# Mutating a nanobody against a RimJ/RimL N-acetyltransferase

The target is a RimJ/RimL family protein N-acetyltransferase from Actinomycetes.

Target sequence: MSSEAVLRVVEPLRTERLVLRTLTPDDLDDVFAYAGRDDVIRYLPWPKRNRDEVAEHLARRLNTTLAADGDVIVLGIELPPSADDPSGRPRIIGDMTLVLSSVEHRQATIGWVLNPAYESKGYATEAASRVLTLAFDDLGSHRVVAELDPRNTASAALCARLGMRLEAHFVHSEIFKGEWGDLAVYAILDVEWNARNALDG

Starting nanobody, numbered sequentially: QVQLVESGGGLVQPGGSLRLSCAASGFTFILYNMYWVRQAPGKGPEWLSHMDDLGTYTKYTDSVKGRFTISRDNAKNTLYLQMNSLKPDDTAVYYCVAQLIYNRSRKYWGQGTQVTVSS

However plausible, the structures and binding effects described here are computed, not measured.

## Round 1

What does F27M/R106S, in the nanobody's CDR1 and CDR3 loops, do?

Prediction: The pair is tolerated, and the starting nanobody remains the working design. Binder Phe27 only grazes target Gly70, so little is lost there. Binder Arg106's backbone hydrogen bond to target Glu147 disappears, but binder Arg104 forms one, which may compensate.

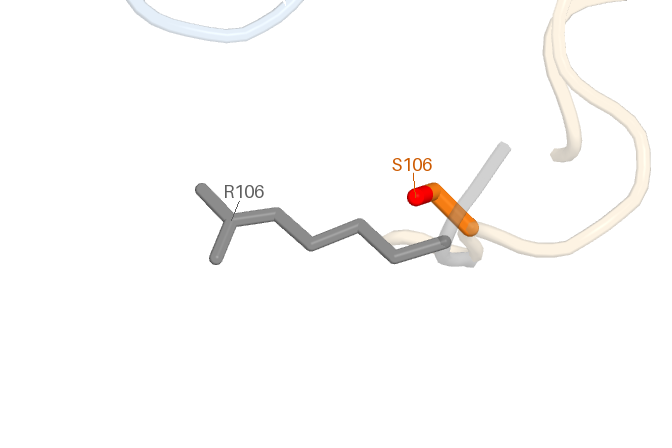
R106S, with the old side chain gray and the new orange; target residues, otherwise blue, are too distant to appear. In every panel, a dashed line is a polar contact in that particular model; a bond that most other predictions lack is treated as absent in the text.

## Round 2

How does L54A/Y57H in CDR2 fare?

Prediction: Modelled affinity holds roughly level, and neither mutation is kept. Alanine gives up leucine's packing against target Arg49, Glu53, Glu56 and Arg60, while histidine preserves a ring against target Pro47. The nanobody shifts, and new CDR3 hydrogen bonds to target Ser101 and Glu147 may offset the losses.

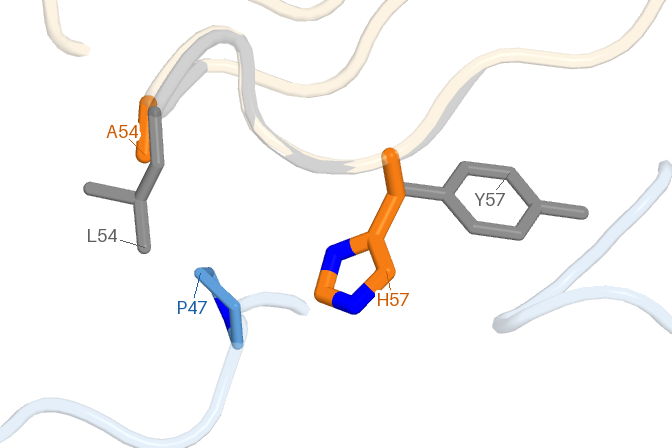
L54A/Y57H with target Pro47.

## Round 3

What follows from Q99T/R104L in CDR3?

Prediction: It comes out far behind and is dropped. Binder Gln99 normally rests on target Pro45, and binder Arg104 forms salt bridges with target Asp149 and Glu174. The variant has no reliable pose, so neither loss can be singled out.

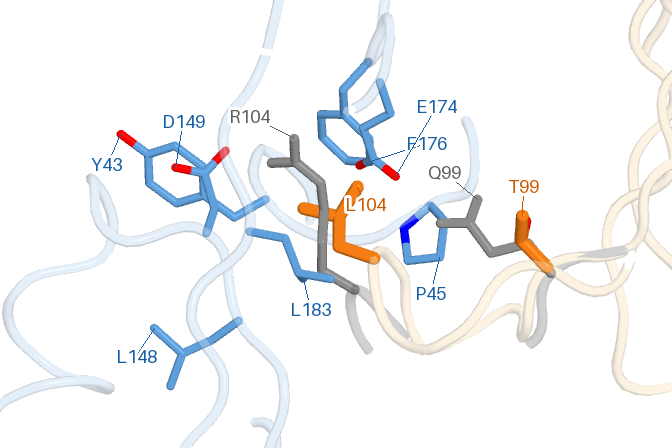
Q99T/R104L overlaid on the earlier pose, near target Pro45, Asp149 and Glu174.

## Round 4

What is the effect of L100Y/R104P, also in CDR3?

Prediction: Computed affinity increases greatly, and this becomes the working design. Where binder Leu100 merely brushes the surface, tyrosine packs against target Gly70 and Val99 and hydrogen-bonds to that glycine's backbone, as leucine's side chain cannot. Proline trades arginine's salt bridges for packing on target Glu147 and removes a positive charge near target Arg151. The pose also shifts, so credit cannot yet be divided.

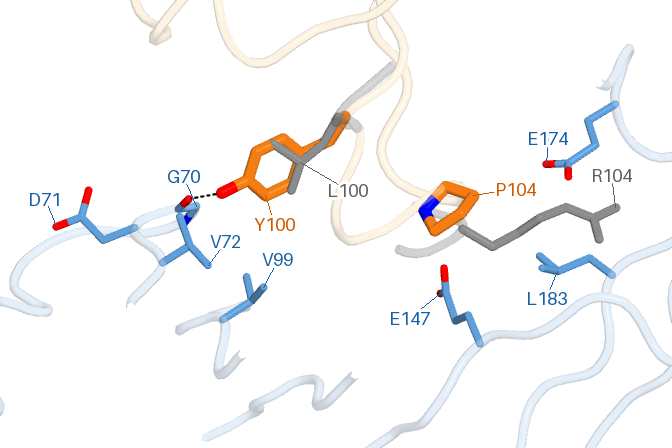
L100Y/R104P with target Gly70, Val99 and Glu147.

## Round 5

How does the working design respond to D52F/Y102L, in CDR2 and CDR3?

Prediction: The pair is severely damaging, leaves no credible pose and is discarded. Phenylalanine cannot replace binder Asp52's salt bridge to target Arg49. Leucine lacks the ring and hydroxyl of binder Tyr102, which lies against target Trp46, Val72 and Thr97 and hydrogen-bonds to target Arg61.

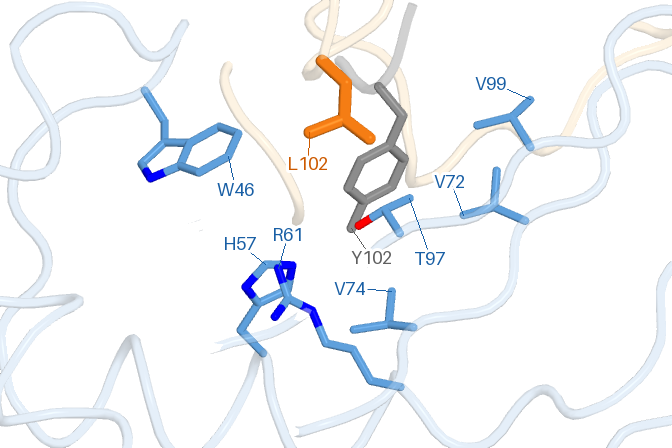
Y102L among target Trp46, Arg61, Val72 and Thr97.

## Round 6

What happens with N33H/R106L, in CDR1 and CDR3?

Prediction: Expected affinity decreases sharply, so the working design stands. Binder Asn33 and Arg106 hydrogen-bond to the target backbone at Pro45 and Ser101, respectively. Bulkier histidine may spoil the first bond and nonpolar leucine the second, although the variant's placement is uncertain.

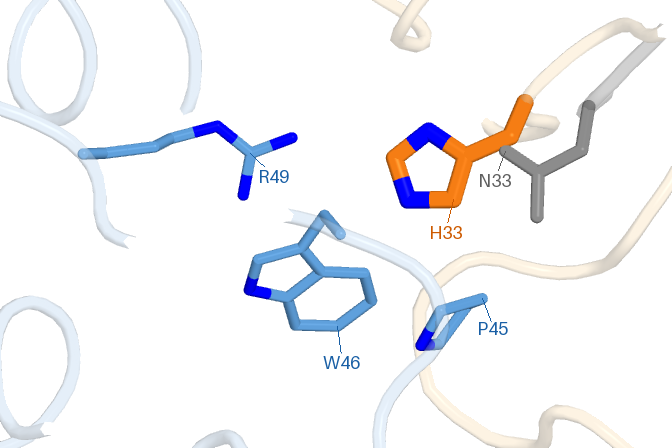
N33H beside target Pro45, Trp46 and Arg49.

## Round 7

Where does Y57R/S105N, in CDR2 and CDR3, land?

Prediction: It falls far behind, without a dependable pose, and is set aside. Arginine puts a flexible, charged chain in place of the ring on target Pro47. Asparagine may be too long to reproduce binder Ser105's hydrogen bonding to target Glu147.

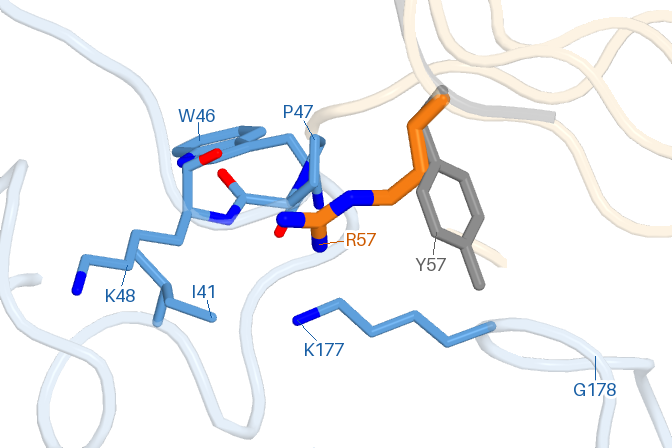
Y57R overlaid on the earlier pose, near target Pro47, Lys48 and Lys177.

## Round 8

What do the aromatic mutations N33F/I101Y do in CDR1 and CDR3?

Prediction: They are highly damaging and are not retained. Phenylalanine has no polar group for the backbone of target Pro45, and tyrosine may crowd target Trp46, where binder Ile101 sits. No trustworthy pose emerges to test either idea.

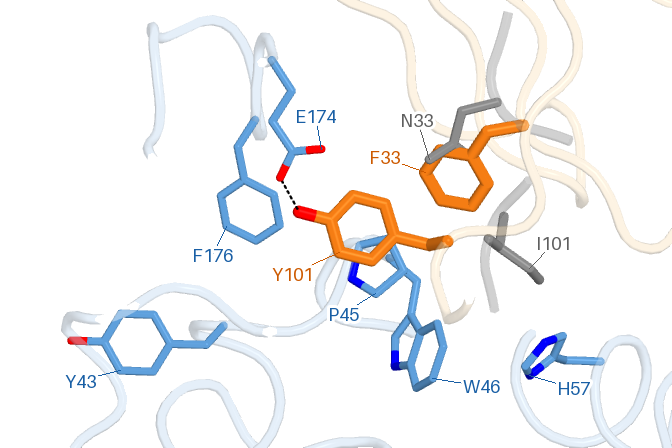
N33F/I101Y with target Pro45, Trp46 and His57.

## Round 9

How does D52S/K59P in CDR2 compare?

Prediction: The variant comes out far behind, cannot be placed reliably and is dropped. Serine removes the charge paired with target Arg49. Proline replaces a lysine resting on target Gly178 and could also distort the binder's backbone.

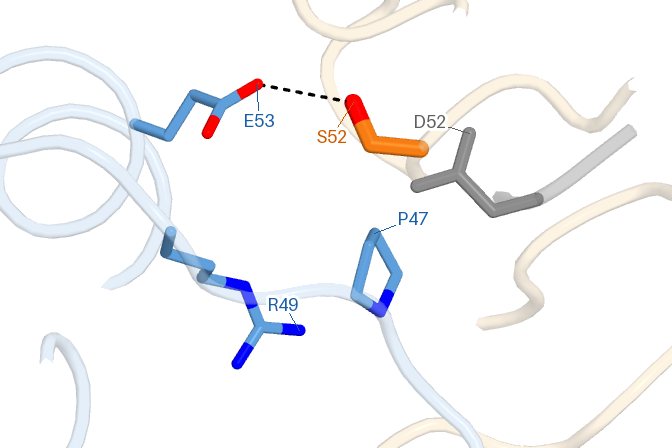
D52S near target Pro47, Arg49 and Glu53.

## Round 10

What comes of I101L/N103G in CDR3?

Prediction: Modelled affinity decreases steeply, the pose is unresolved, and the working design stays. Leucine changes the branching against target Trp46. Glycine deletes a side chain that touches target Thr109 and hydrogen-bonds to target Glu147, and it may loosen the loop.

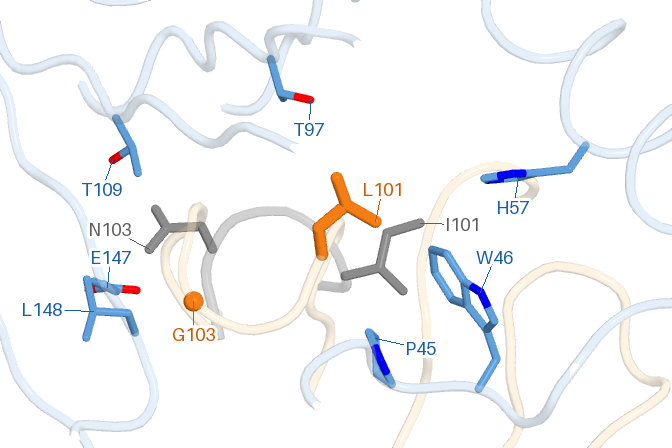
I101L/N103G with target Trp46, Thr109 and Glu147.

## Round 11

What about L31P/D52T, in CDR1 and CDR2?

Prediction: This pair is very damaging and is rejected, with no convincing pose. Threonine cannot form the salt bridge to target Arg49. Binder Leu31 hardly reaches target Val72, so any harm from proline more plausibly involves loop shape.

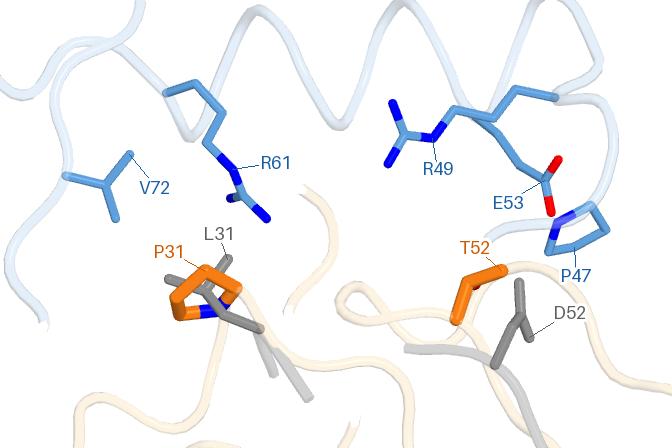
L31P/D52T with target Pro47, Arg49 and Val72.

## Round 12

How does K59L/Y100I, in CDR2 and CDR3, perform?

Prediction: It finishes far behind, its pose uncertain, and is not kept. Isoleucine cannot supply tyrosine's hydrogen bond to target Gly70, a likely cost. Replacing the lysine against target Gly178 may also contribute.

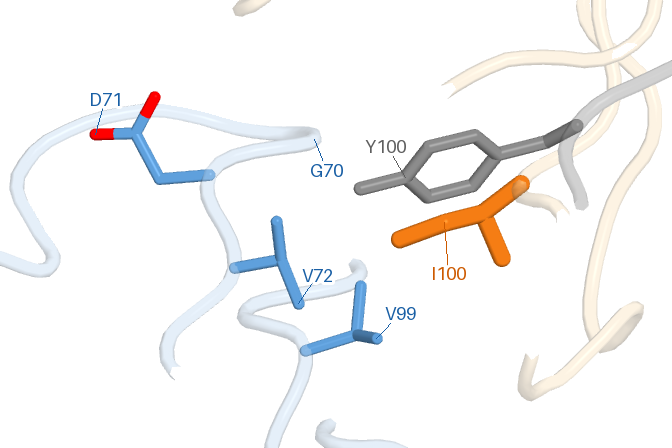
Y100I beside target Gly70, Val72 and Val99.

## Round 13

What changes with T56K/K107H, in CDR2 and CDR3?

Prediction: The mutations are tolerated but not carried forward. Lysine packs against target Glu53 as threonine does, while histidine loses binder Lys107's salt bridge to target Glu174. Fresh contacts with target Ile175, Lys177 and Gly178 may balance that loss.

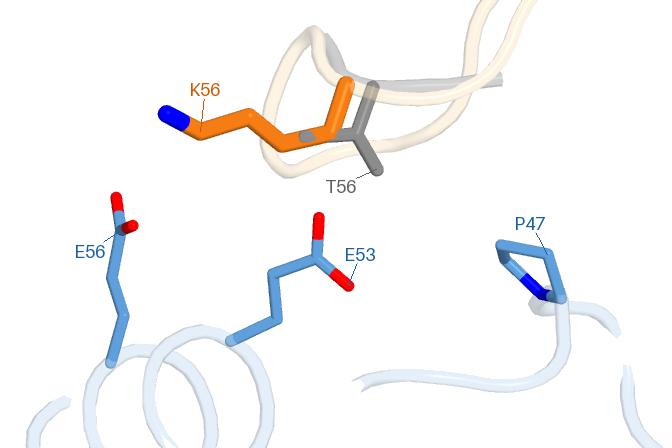
T56K near target Pro47, Glu53 and Glu56.

## Round 14

What results from D52T/N103S, in CDR2 and CDR3?

Prediction: Computed affinity decreases, and the working design is unchanged. Threonine still touches target Pro47 but loses the salt bridge to target Arg49. Serine keeps the hydrogen bond to target Glu147 but no longer reaches target Thr109. Because a pose survives D52T here, L31P probably contributes to the larger drop in round 11.

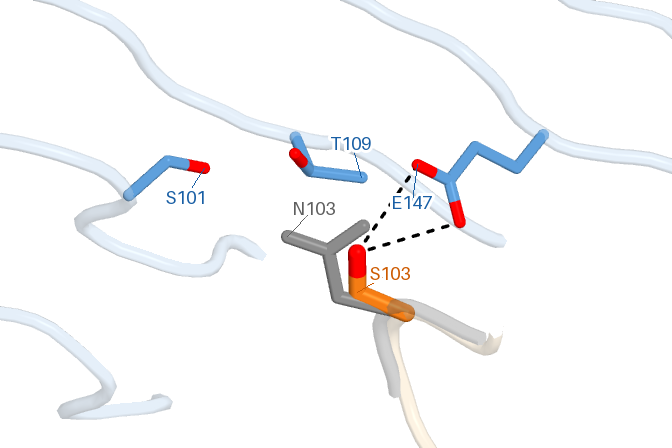
N103S with target Ser101, Thr109 and Glu147.

## Round 15

How do the smaller side chains of D53A/I101V fare in CDR2 and CDR3?

Prediction: They are strongly damaging and are discarded. Alanine cannot make binder Asp53's salt bridges to target Arg49 and Arg60, and valine offers less surface to target Trp46. With no reliable pose, either remains a possible cause.

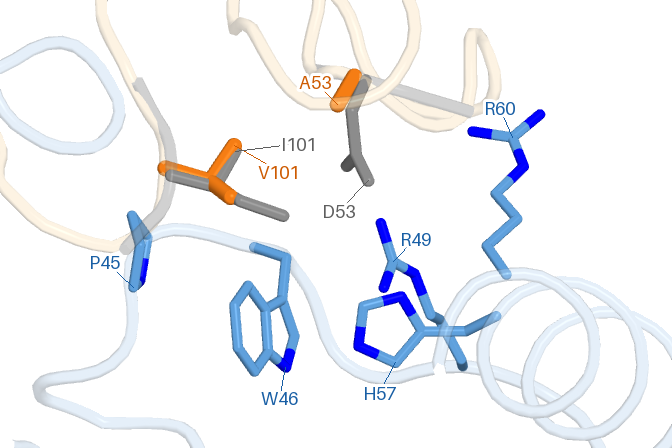
D53A/I101V overlaid on the earlier pose, near target Trp46, Arg49 and Arg60.

## Round 16

What does I30V/Y35K do in CDR1?

Prediction: It comes out about even, leaving the working design in place. Valine keeps both the packing and the backbone hydrogen bond to target Arg60. Lysine loses tyrosine's hydrogen bond to the backbone of target Ile175, suggesting that bond is dispensable.

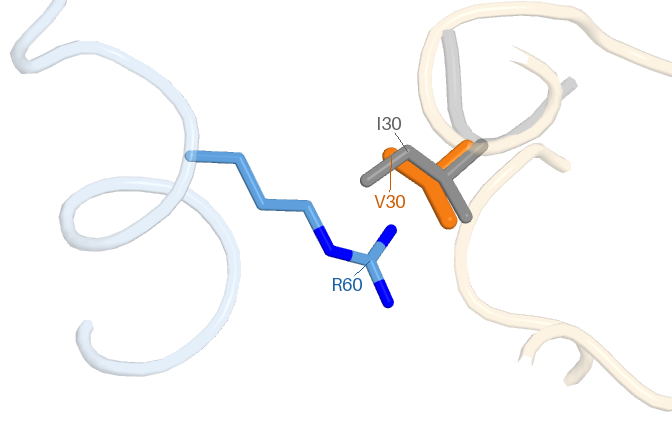
I30V beside target Arg60.

## Round 17

Where does Y100H/P104R in CDR3 stand?

Prediction: It comes out ahead and becomes the working design. Histidine, another polar ring, preserves the hydrogen bond to target Gly70 and the packing on target Val99. The restored arginine forms a salt bridge with target Glu174, lies along target Phe176 and Leu183, and bonds through its backbone to target Glu147. These contacts may explain the gain, though the two mutations are not separated.

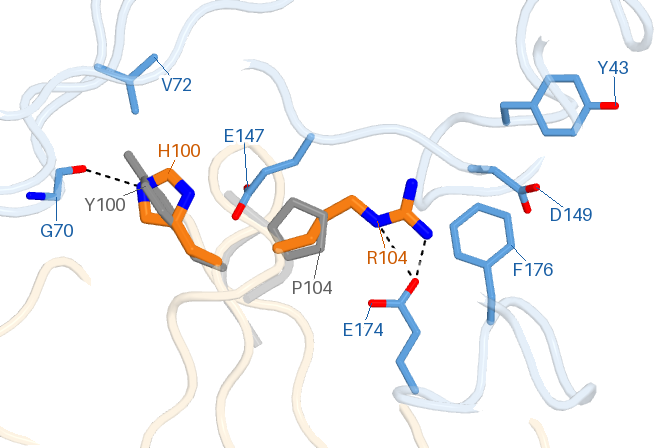
Y100H/P104R with target Gly70, Glu147, Glu174 and Phe176.

## Round 18

What is the effect of H100L/K107D in CDR3?

Prediction: Expected affinity decreases greatly, and neither mutation is kept. Leucine contacts target Val72 and Val99 but forfeits the hydrogen bond to target Gly70. Aspartate loses binder Lys107's bond to the backbone of target Ser173 and may be repelled by target Glu174.

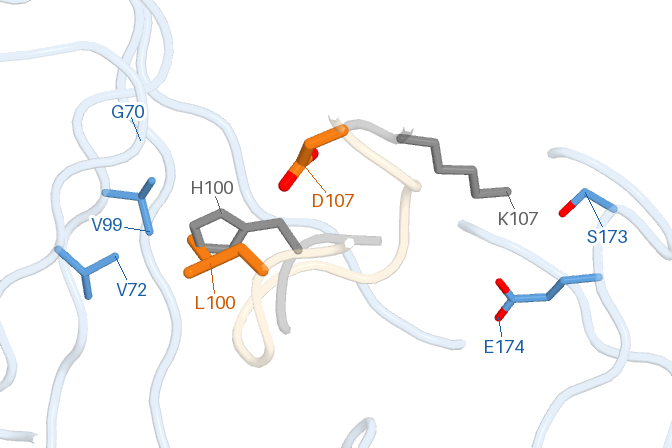
H100L/K107D with target Gly70, Val99, Ser173 and Glu174.

## What the predictions favor

The best design overall comes from round 17: QVQLVESGGGLVQPGGSLRLSCAASGFTFILYNMYWVRQAPGKGPEWLSHMDDLGTYTKYTDSVKGRFTISRDNAKNTLYLQMNSLKPDDTAVYYCVAQHIYNRSRKYWGQGTQVTVSS

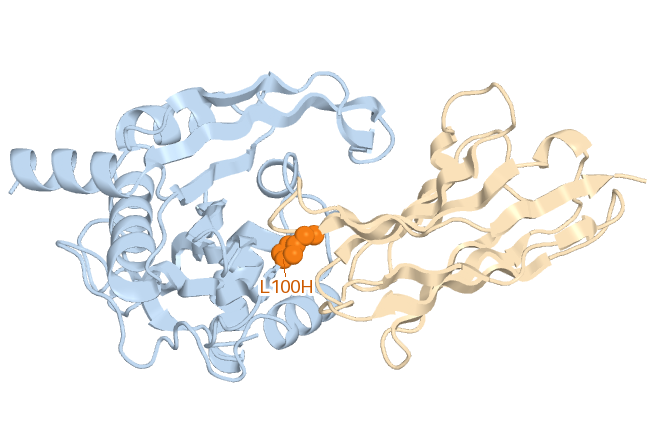
The final complex, with the target pale blue, the binder pale orange and the L100H side chain as orange spheres.

With binder Arg104 restored, only L100H separates this design from the start, so that mutation accounts for the large overall increase in predicted affinity. At binder position 100, the predictions favor a polar ring, histidine or tyrosine, that can hydrogen-bond to the backbone of target Gly70 while packing against target Val99.

They also favor acidic binder residues at 52 and 53, facing target Arg49, Arg60 and Arg61, and binder Ile101 and Tyr102 against target Trp46. Small polar side chains suit binder position 33, by target Pro45, and positions 103 and 105, by target Glu147. Binder Arg104 complements target Glu174, although a design with proline there also does well. These preferences are inferred from paired mutations and are less certain.

Binder positions 27, 30, 35, 54 and 56 accept the replacements tried. The predictions argue against neutralizing the CDR2 aspartates, putting rings at 33, reshaping Ile101, or placing an aliphatic side chain at 100. Prolines at 31 or 59 and an acid at 107 are also suspect.